Q: What are the target and the starting binder?

A: The target is a bacterial RelE/ParE family toxin from a type II toxin-antitoxin system: MSYRAEYTPLFGSNLIRYAGLRGRIFRRVKRVLENPYHNTERLGHEPGQANLRGCRSARIDRNFRLVFVICEECRAVPECEYCFCEGLPDQTVVFLTVGTHERAYALRESEAEYDQ

The binder is a nanobody, numbered sequentially along its chain: QVQLVESGGGLVQAGGSLRLSCAASGFDISDYEMAWYRQAPGKEREWVAAIDTDGSLTKYADSVKGRFTISRDNAKNTVYLQMNSLKPEDTAVYYCYVARDGTYWGQGTQVTVSA

Computed backbone of the complex, before any changes:
């Protein structure tokens, strides 16, 4: 049974930024929704980096990553700063961002991070 | 095989207390955040409380904050939910939860709070 999808504004902005990869991005989104625990990585909090505990990533290719939360998982992680799952049911994935390895893991809530 | 087994549920009067336990097997809980959920008849399952890997950070749903305490004993591979000042609206089946390579739920333990 496929998971439901939600998308943050940052994810939408990055779809525009990476328009040439949109087909590849949505193929991976589809695979994540089929099973978001398969071939995905639990993220952590490395010193000097954004706190990504409660988030997961999926490879699109060697350099590009999807970053997302699974609502039943991120609710279970008290430290998760990006659990935008209030009011959403279990079996929902919220896609937080897409980008290169370095940019995707520098996740921020502010629009100041968006590129034009 | 990952298994979560809840216990400690029962019938209690409003204002009373219960302590639920979740015994885990097949994995080491010290590597994972853990949570309690509950489901009342005819309602969707709702998140209750969460605890990080070493117990230093906890989070609670507004409806239980100040009354329930989640804790863990990693040496015993067990998570607890201390429920105080129980109300009839706390009546539900309580489930322990972990995410690993999939979602894992216990069988649930019934908590019934009478007026």
């Amino acid at each position: 049974m496929s998971y439901r999808a939600e998308y943050t504004p940052l994810f939408g902005s990055n779809l525009i930024r990476y328009a040439g990869l949109r087909g590849r991005i949505f193929r991976r989104v589809k695979r994540v929704l089929e099973n978001p625990y398969h071939n995905t990585e639990r993220l952590g909090h490395e010193p000097g980096q954004a706190n990504l505990r409660g988030c997961r990533s999926a490879r699109i290719d060697r350099n590009f990553r999807l970053v997302f939360v699974i609502c039943e998982e991120c609710r279970a992680v008290p430290e998760c700063e990006y659990c935008f799952c209030e009011g959403l049911p279990d079996q929902t994935v919220v896609f937080l961002t897409v980008g290169t390895h370095e940019r995707a893991y520098a996740l921020r809530e502010s629009e100041a991070e968006y590129d034009q | 095989q990952v298994q979560l087994v809840e216990s400690g549920g029962g019938l209690v009067q409003a204002g009373g207390s219960l302590r639920l336990s979740c015994a885990a097997s097949g994995f080491d809980i010290s590597d994972y955040e853990m949570a309690w959920y509950r489901q009342a008849p005819g309602k969707e399952r709702e998140w209750v409380a969460a605890i990080d890997t070493d117990g230093s950070l906890t989070k609670y749903a507004d409806s239980v904050k100040g009354r329930f305490t989640i804790s863990r004993d990693n040496a015993k591979n067990t998570v607890y939910l201390q429920m105080n000042s129980l109300k009839p609206e706390d009546t539900a089946v309580y489930y322990c939860y972990v995410a690993r390579d999939g979602t894992y739920w216990g069988q649930g333990t019934q908590v019934t709070v009478s007026a």

Q: Where do they meet?

A: The site covers the target's helical residues E72, E73, R75 and A76, the following loop from V77 to E79, and nearby Y37, R42, R56 and D90. The nanobody uses all three CDR loops and part of its framework. All structures and binding effects here are computed, with no experimental test behind them.

Q: The first mutant is T103→P, in CDR3, where the threonine rests against target Y37. Is that a predicted gain, loss or neutral change?

A: A large gain, and it becomes the baseline. Proline rests against the same tyrosine, so there is no new partner. Its ring may suit the aromatic surface while holding the loop in a useful shape.

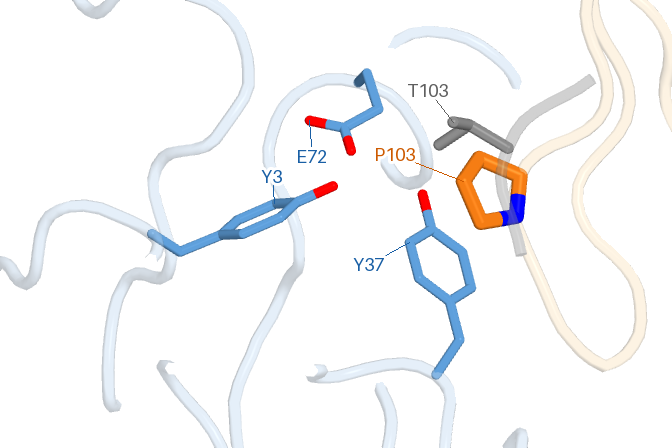
T103→P with target Y3, Y37 and E72, showing the old side chain in gray, the new one in orange and the target in blue. These views use one predicted model apiece and draw its polar contacts as dashes; the text goes by what most predictions agree on, which may be fewer bonds.

Q: Next is D52→I + D101→W. Binder D52, in CDR2, lies against target P78, and D101, in CDR3, grazes target Y37. Is the binder predicted to stick better?

A: No, much worse. I52 lies against target E79 instead, W101 still only grazes the tyrosine, and binder Y32 loses contact with target R42. Two charged residues become hydrophobic for little apparent return, though either could be responsible.

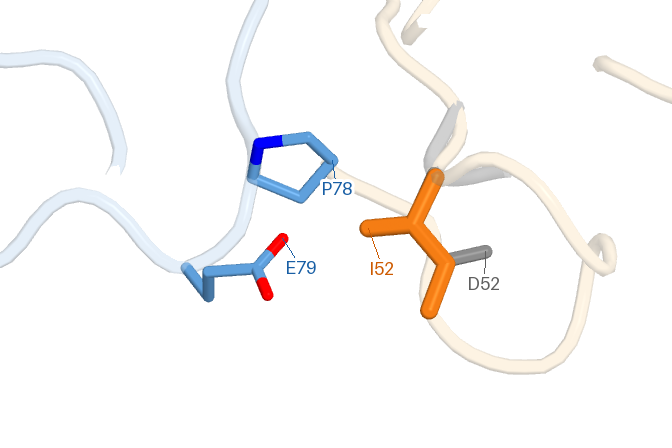
D52→I with target P78 and E79.

Q: In CDR2, binder A50 sits against target A76 and P78, while the backbone of R100 in CDR3 hydrogen-bonds to target R56. With A50→G + R100→Y, would predicted binding suffer?

A: Yes, it would. G50 hardly reaches its partners and Y100 makes no stable contact, although binder E33 gains a salt bridge to target R53. Losing the methyl group, the backbone bond or both could explain the decline.

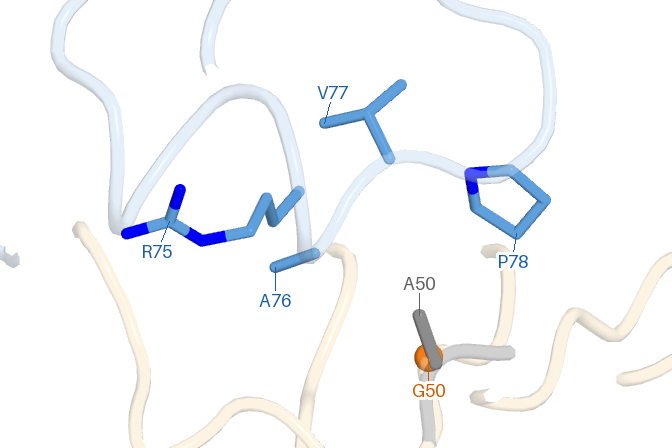
A50→G with target R75, A76, V77 and P78.

Q: Binder L57, in CDR2, touches target E79. Y97, in CDR3, hydrogen-bonds to target Y37 and covers E72, E73 and A76. How does L57→F + Y97→G rank in predicted binding?

A: Far below the baseline, with no reliable placement on the target. Glycine removes a ring spanning three helix residues, a plausible cause, but the larger side chain at 57 may contribute.

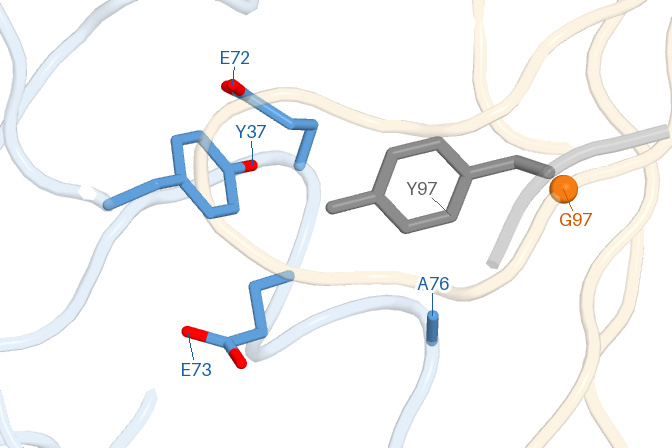
Y97→G overlaid on the baseline pose, with target Y37, E72, E73 and A76.

Q: Binder Y32, in CDR1, leans on target R42, and G102, in CDR3, just brushes target Y37. Should I expect Y32→W + G102→L to leave binding intact or change it?

A: Expect a large change for the worse. Both new residues keep the old contacts, and binder E33 even adds contacts with target R53 and P78, so the contacts do not explain it. Leucine might strain the loop.

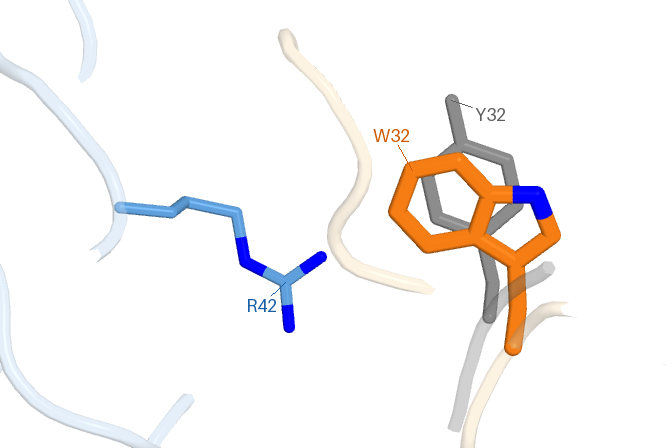
Y32→W with target R42.

Q: Binder A99, in CDR3, nestles against target E73. Is A99→S a predicted gain, loss or neutral change?

A: Neutral, so the baseline stays. Serine keeps that contact, hydrogen-bonds to E73 and makes a backbone bond to target R42. Meanwhile, binder Y32 leaves target R42, and binder R100 loses its bond to target R56. The gains and losses may cancel.

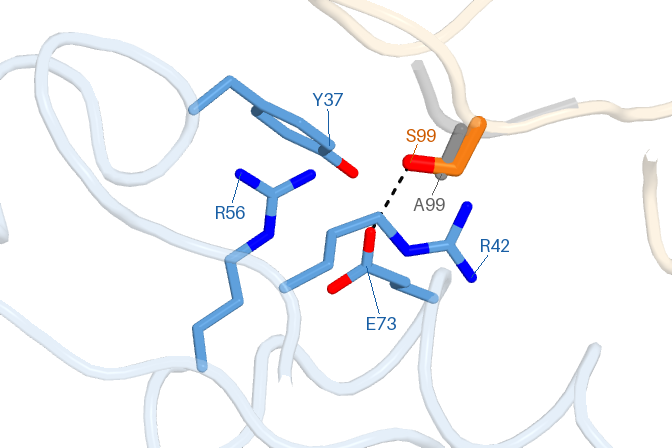
A99→S with target Y37, R42, R56 and E73.

Q: Binder D101 and G102 both skim target Y37. Does D101→N + G102→R improve the predicted grip?

A: No, it weakens greatly. Both positions still only skim the tyrosine, and binder E33 gains contact with target P78. That does not account for the drop. The loop's more positive charge or altered shape might.

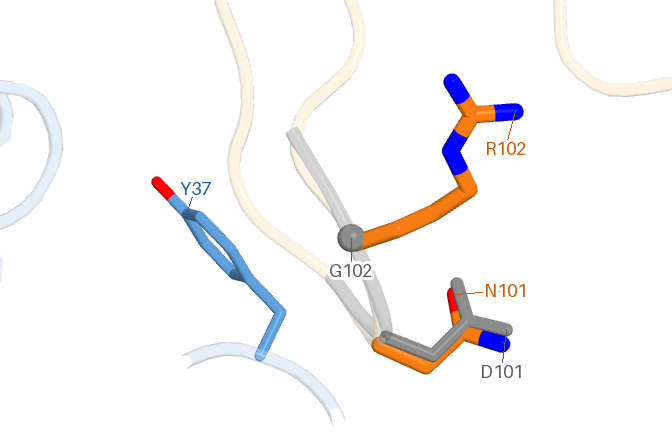
D101→N + G102→R with target Y37.

Q: Binder D52 lies against target P78. Would D52→S hurt predicted binding?

A: No, it holds about steady, and the baseline is kept. Serine only brushes target P78 and E79. Binder E33 gains a salt bridge to target R53 and contact with P78, but also approaches the like-charged E79. The aspartate at 52 seems dispensable.

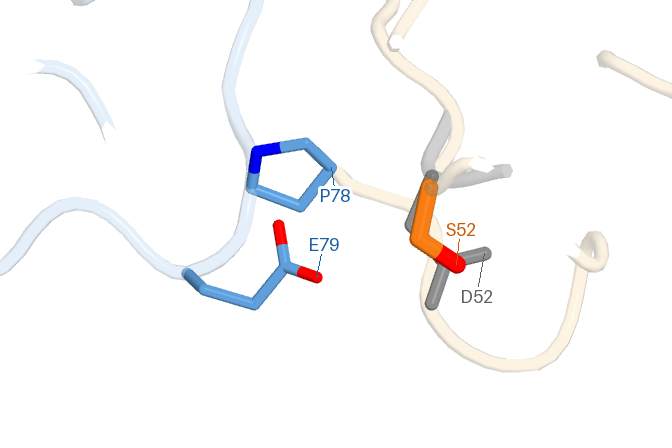
D52→S with target P78 and E79.

Q: Binder Y97 bonds to target Y37 and covers E72, E73 and A76, while G102 grazes target Y37. Where do the predictions rank Y97→F + G102→A?

A: Above the baseline, so both mutations join P103 in the new one. F97 loses the hydrogen bond but keeps the helix contacts, A102 still grazes the tyrosine, and framework W105 gains contact with target D90. The ring probably matters more than its hydroxyl, and alanine may steady the loop, but neither mutation can be credited alone.

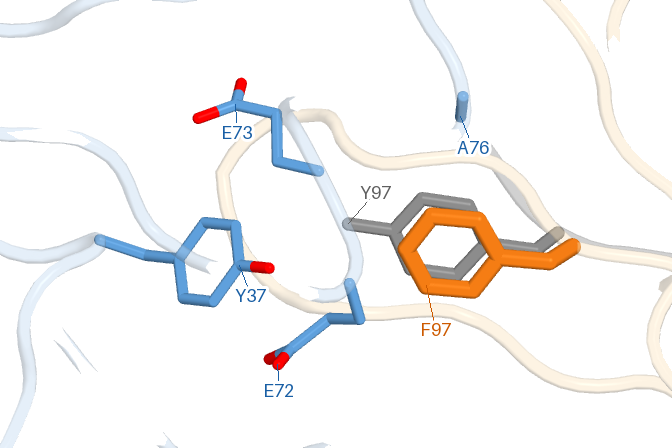
Y97→F with target Y37, E72, E73 and A76.

Q: Binder F97 covers target E72, E73 and A76, and P103 rests on target Y37. Should I expect F97→L + P103→F to preserve binding or change it?

A: Expect it to become much worse, with no dependable pose. Leucine lacks the flat face that lay along the helix, and phenylalanine at 103 trades proline's backbone restraint for bulk. Either could unsettle CDR3.

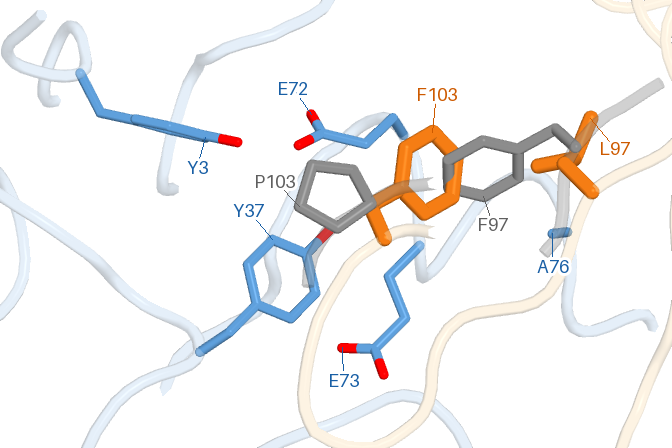
F97→L + P103→F with target Y3, Y37, E72, E73 and A76.

Q: Binder A102 touches target Y37 lightly, and P103 sits against it. Is A102→H + P103→F a predicted gain, loss or neutral change?

A: A large loss, again without a trustworthy pose. F97 is intact here, which casts suspicion on the shared P103→F, although histidine may also be too large for its place.

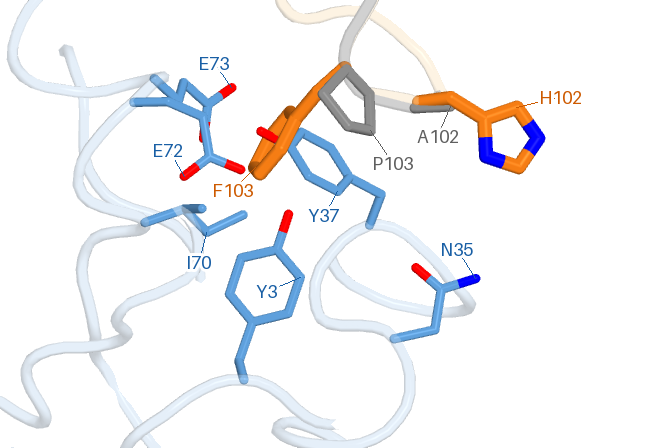
A102→H + P103→F overlaid on the baseline pose, with target Y3, N35, Y37, I70, E72 and E73.

Q: Binder I51, in CDR2, has only marginal contact with target A76 and P78. Does I51→W give a tighter predicted hold?

A: No, a far weaker one. Tryptophan's contact is just as marginal, and the binder's framework Y37 stops packing against target E72. Position 51 usually faces a nanobody's core, so the bulk may distort the binding surface from behind.

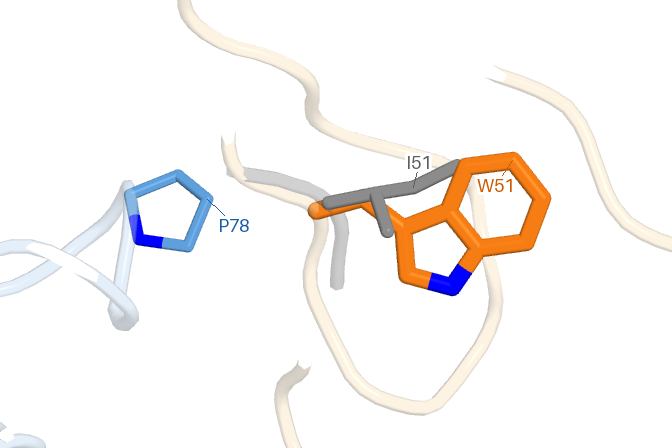
I51→W with target P78.

Q: In this baseline, binder D52 sits near the like-charged target E79, and F97 covers target E72, E73 and A76. Would predicted binding suffer with D52→L + F97→D?

A: Yes, severely, and the modelled placement is uncertain. Leucine removes one possible repulsion, but aspartate at 97 replaces the ring with a negative charge where two target glutamates lie. That is the likelier culprit, though it is not isolated.

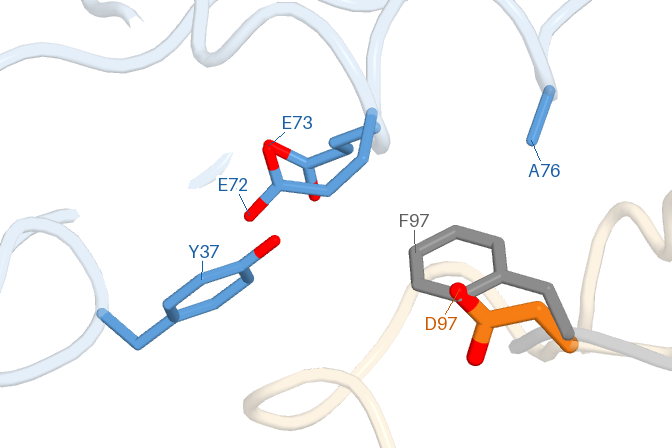
F97→D overlaid on the baseline pose, with target Y37, E72, E73 and A76.

Q: Binder A35, in CDR1, meets target A76, and D101 grazes target Y37. How does A35→I + D101→N rank in predicted binding?

A: Far below the baseline, with no convincing pose. Two alanines in contact suggest little room for isoleucine. However, D101→N also appeared in an earlier mutant that fared poorly, so the blame is unclear.

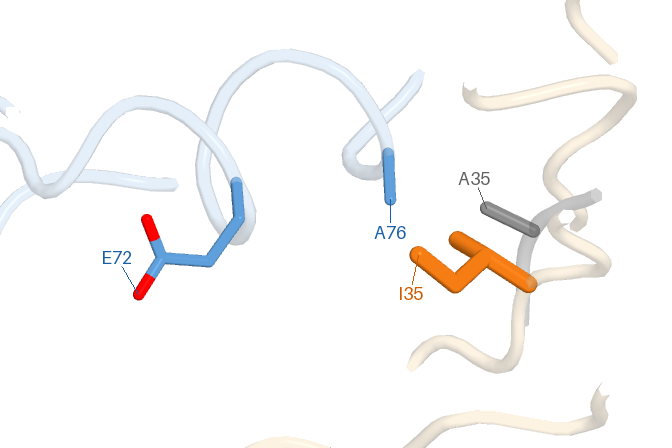
A35→I with target E72 and A76.

Q: Should I expect A35→V alone, at that same contact with target A76, to leave binding intact or change it?

A: Expect a sharp turn for the worse, with no reliable pose. This mutation is isolated, and it suggests that even a small branched side chain crowds the helix. Isoleucine probably has the same problem.

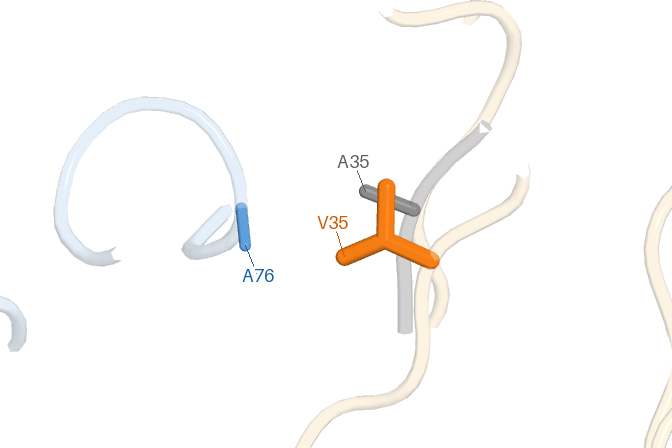
A35→V with target A76.

Q: Binder A35 meets target A76, and K59, in CDR2, lies along target P78. Is A35→G + K59→E a predicted gain, loss or neutral change?

A: A large loss, and the pose is again uncertain. Glycine may leave a gap at target A76, while glutamate adds negative charge near target E79. Their effects cannot be separated.

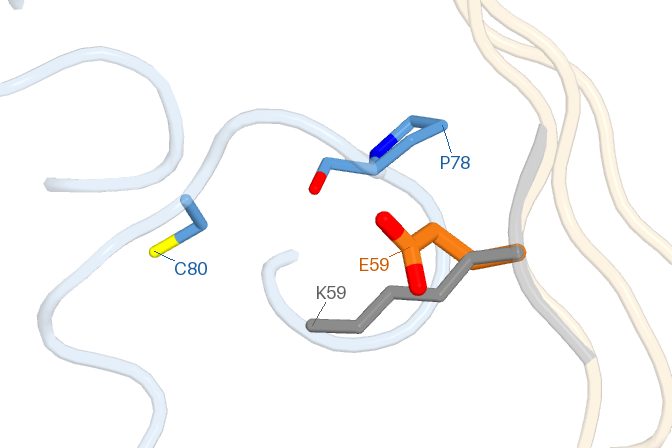
K59→E overlaid on the baseline pose, with target P78 and C80.

Q: Which design is best overall?

A: The one carrying Y97→F + G102→A + T103→P. It has a confidently modelled interface and is predicted to bind far better than the start: QVQLVESGGGLVQAGGSLRLSCAASGFDISDYEMAWYRQAPGKEREWVAAIDTDGSLTKYADSVKGRFTISRDNAKNTVYLQMNSLKPEDTAVYYCFVARDAPYWGQGTQVTVSA

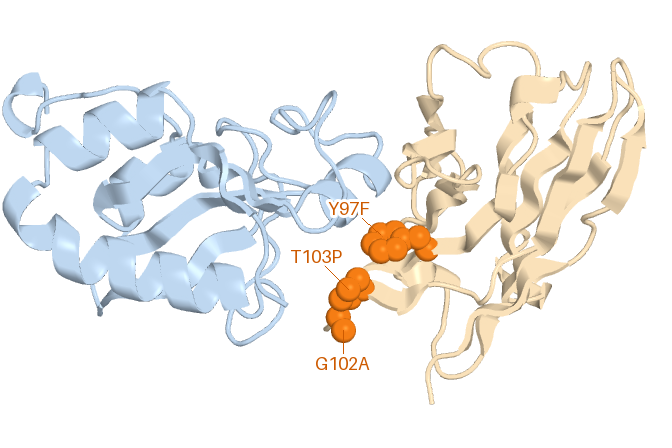
The final complex, with the target in pale blue, the binder in pale orange and the changed side chains as orange spheres.

Q: What does this target want from a binder?

A: The predictions favor a close fit around its helix and the following loop. That means an aromatic ring at binder 97 over target E72, E73 and A76, alanine at 35 against target A76, and proline at 103 against target Y37. They also favor small residues at binder 99 and 102, and keeping A50, L57 and K59 around target P78, though the evidence for those three comes only from paired mutations. Binder 52 tolerates serine.

Around this center, binder E33 and R45 form salt bridges with target R42 and D90. Binder Y37, W47 and W105 meet target E72, R75 and D90 respectively, and the backbone of binder R100 bonds to target R56. Of these, only R100 is varied here.

The predictions disfavor extra bulk at binder 35 and 51. Less certainly, they disfavor large residues at 102 and 103, replacing D101, losing the ring at 97, and adding negative charge near the target's glutamates.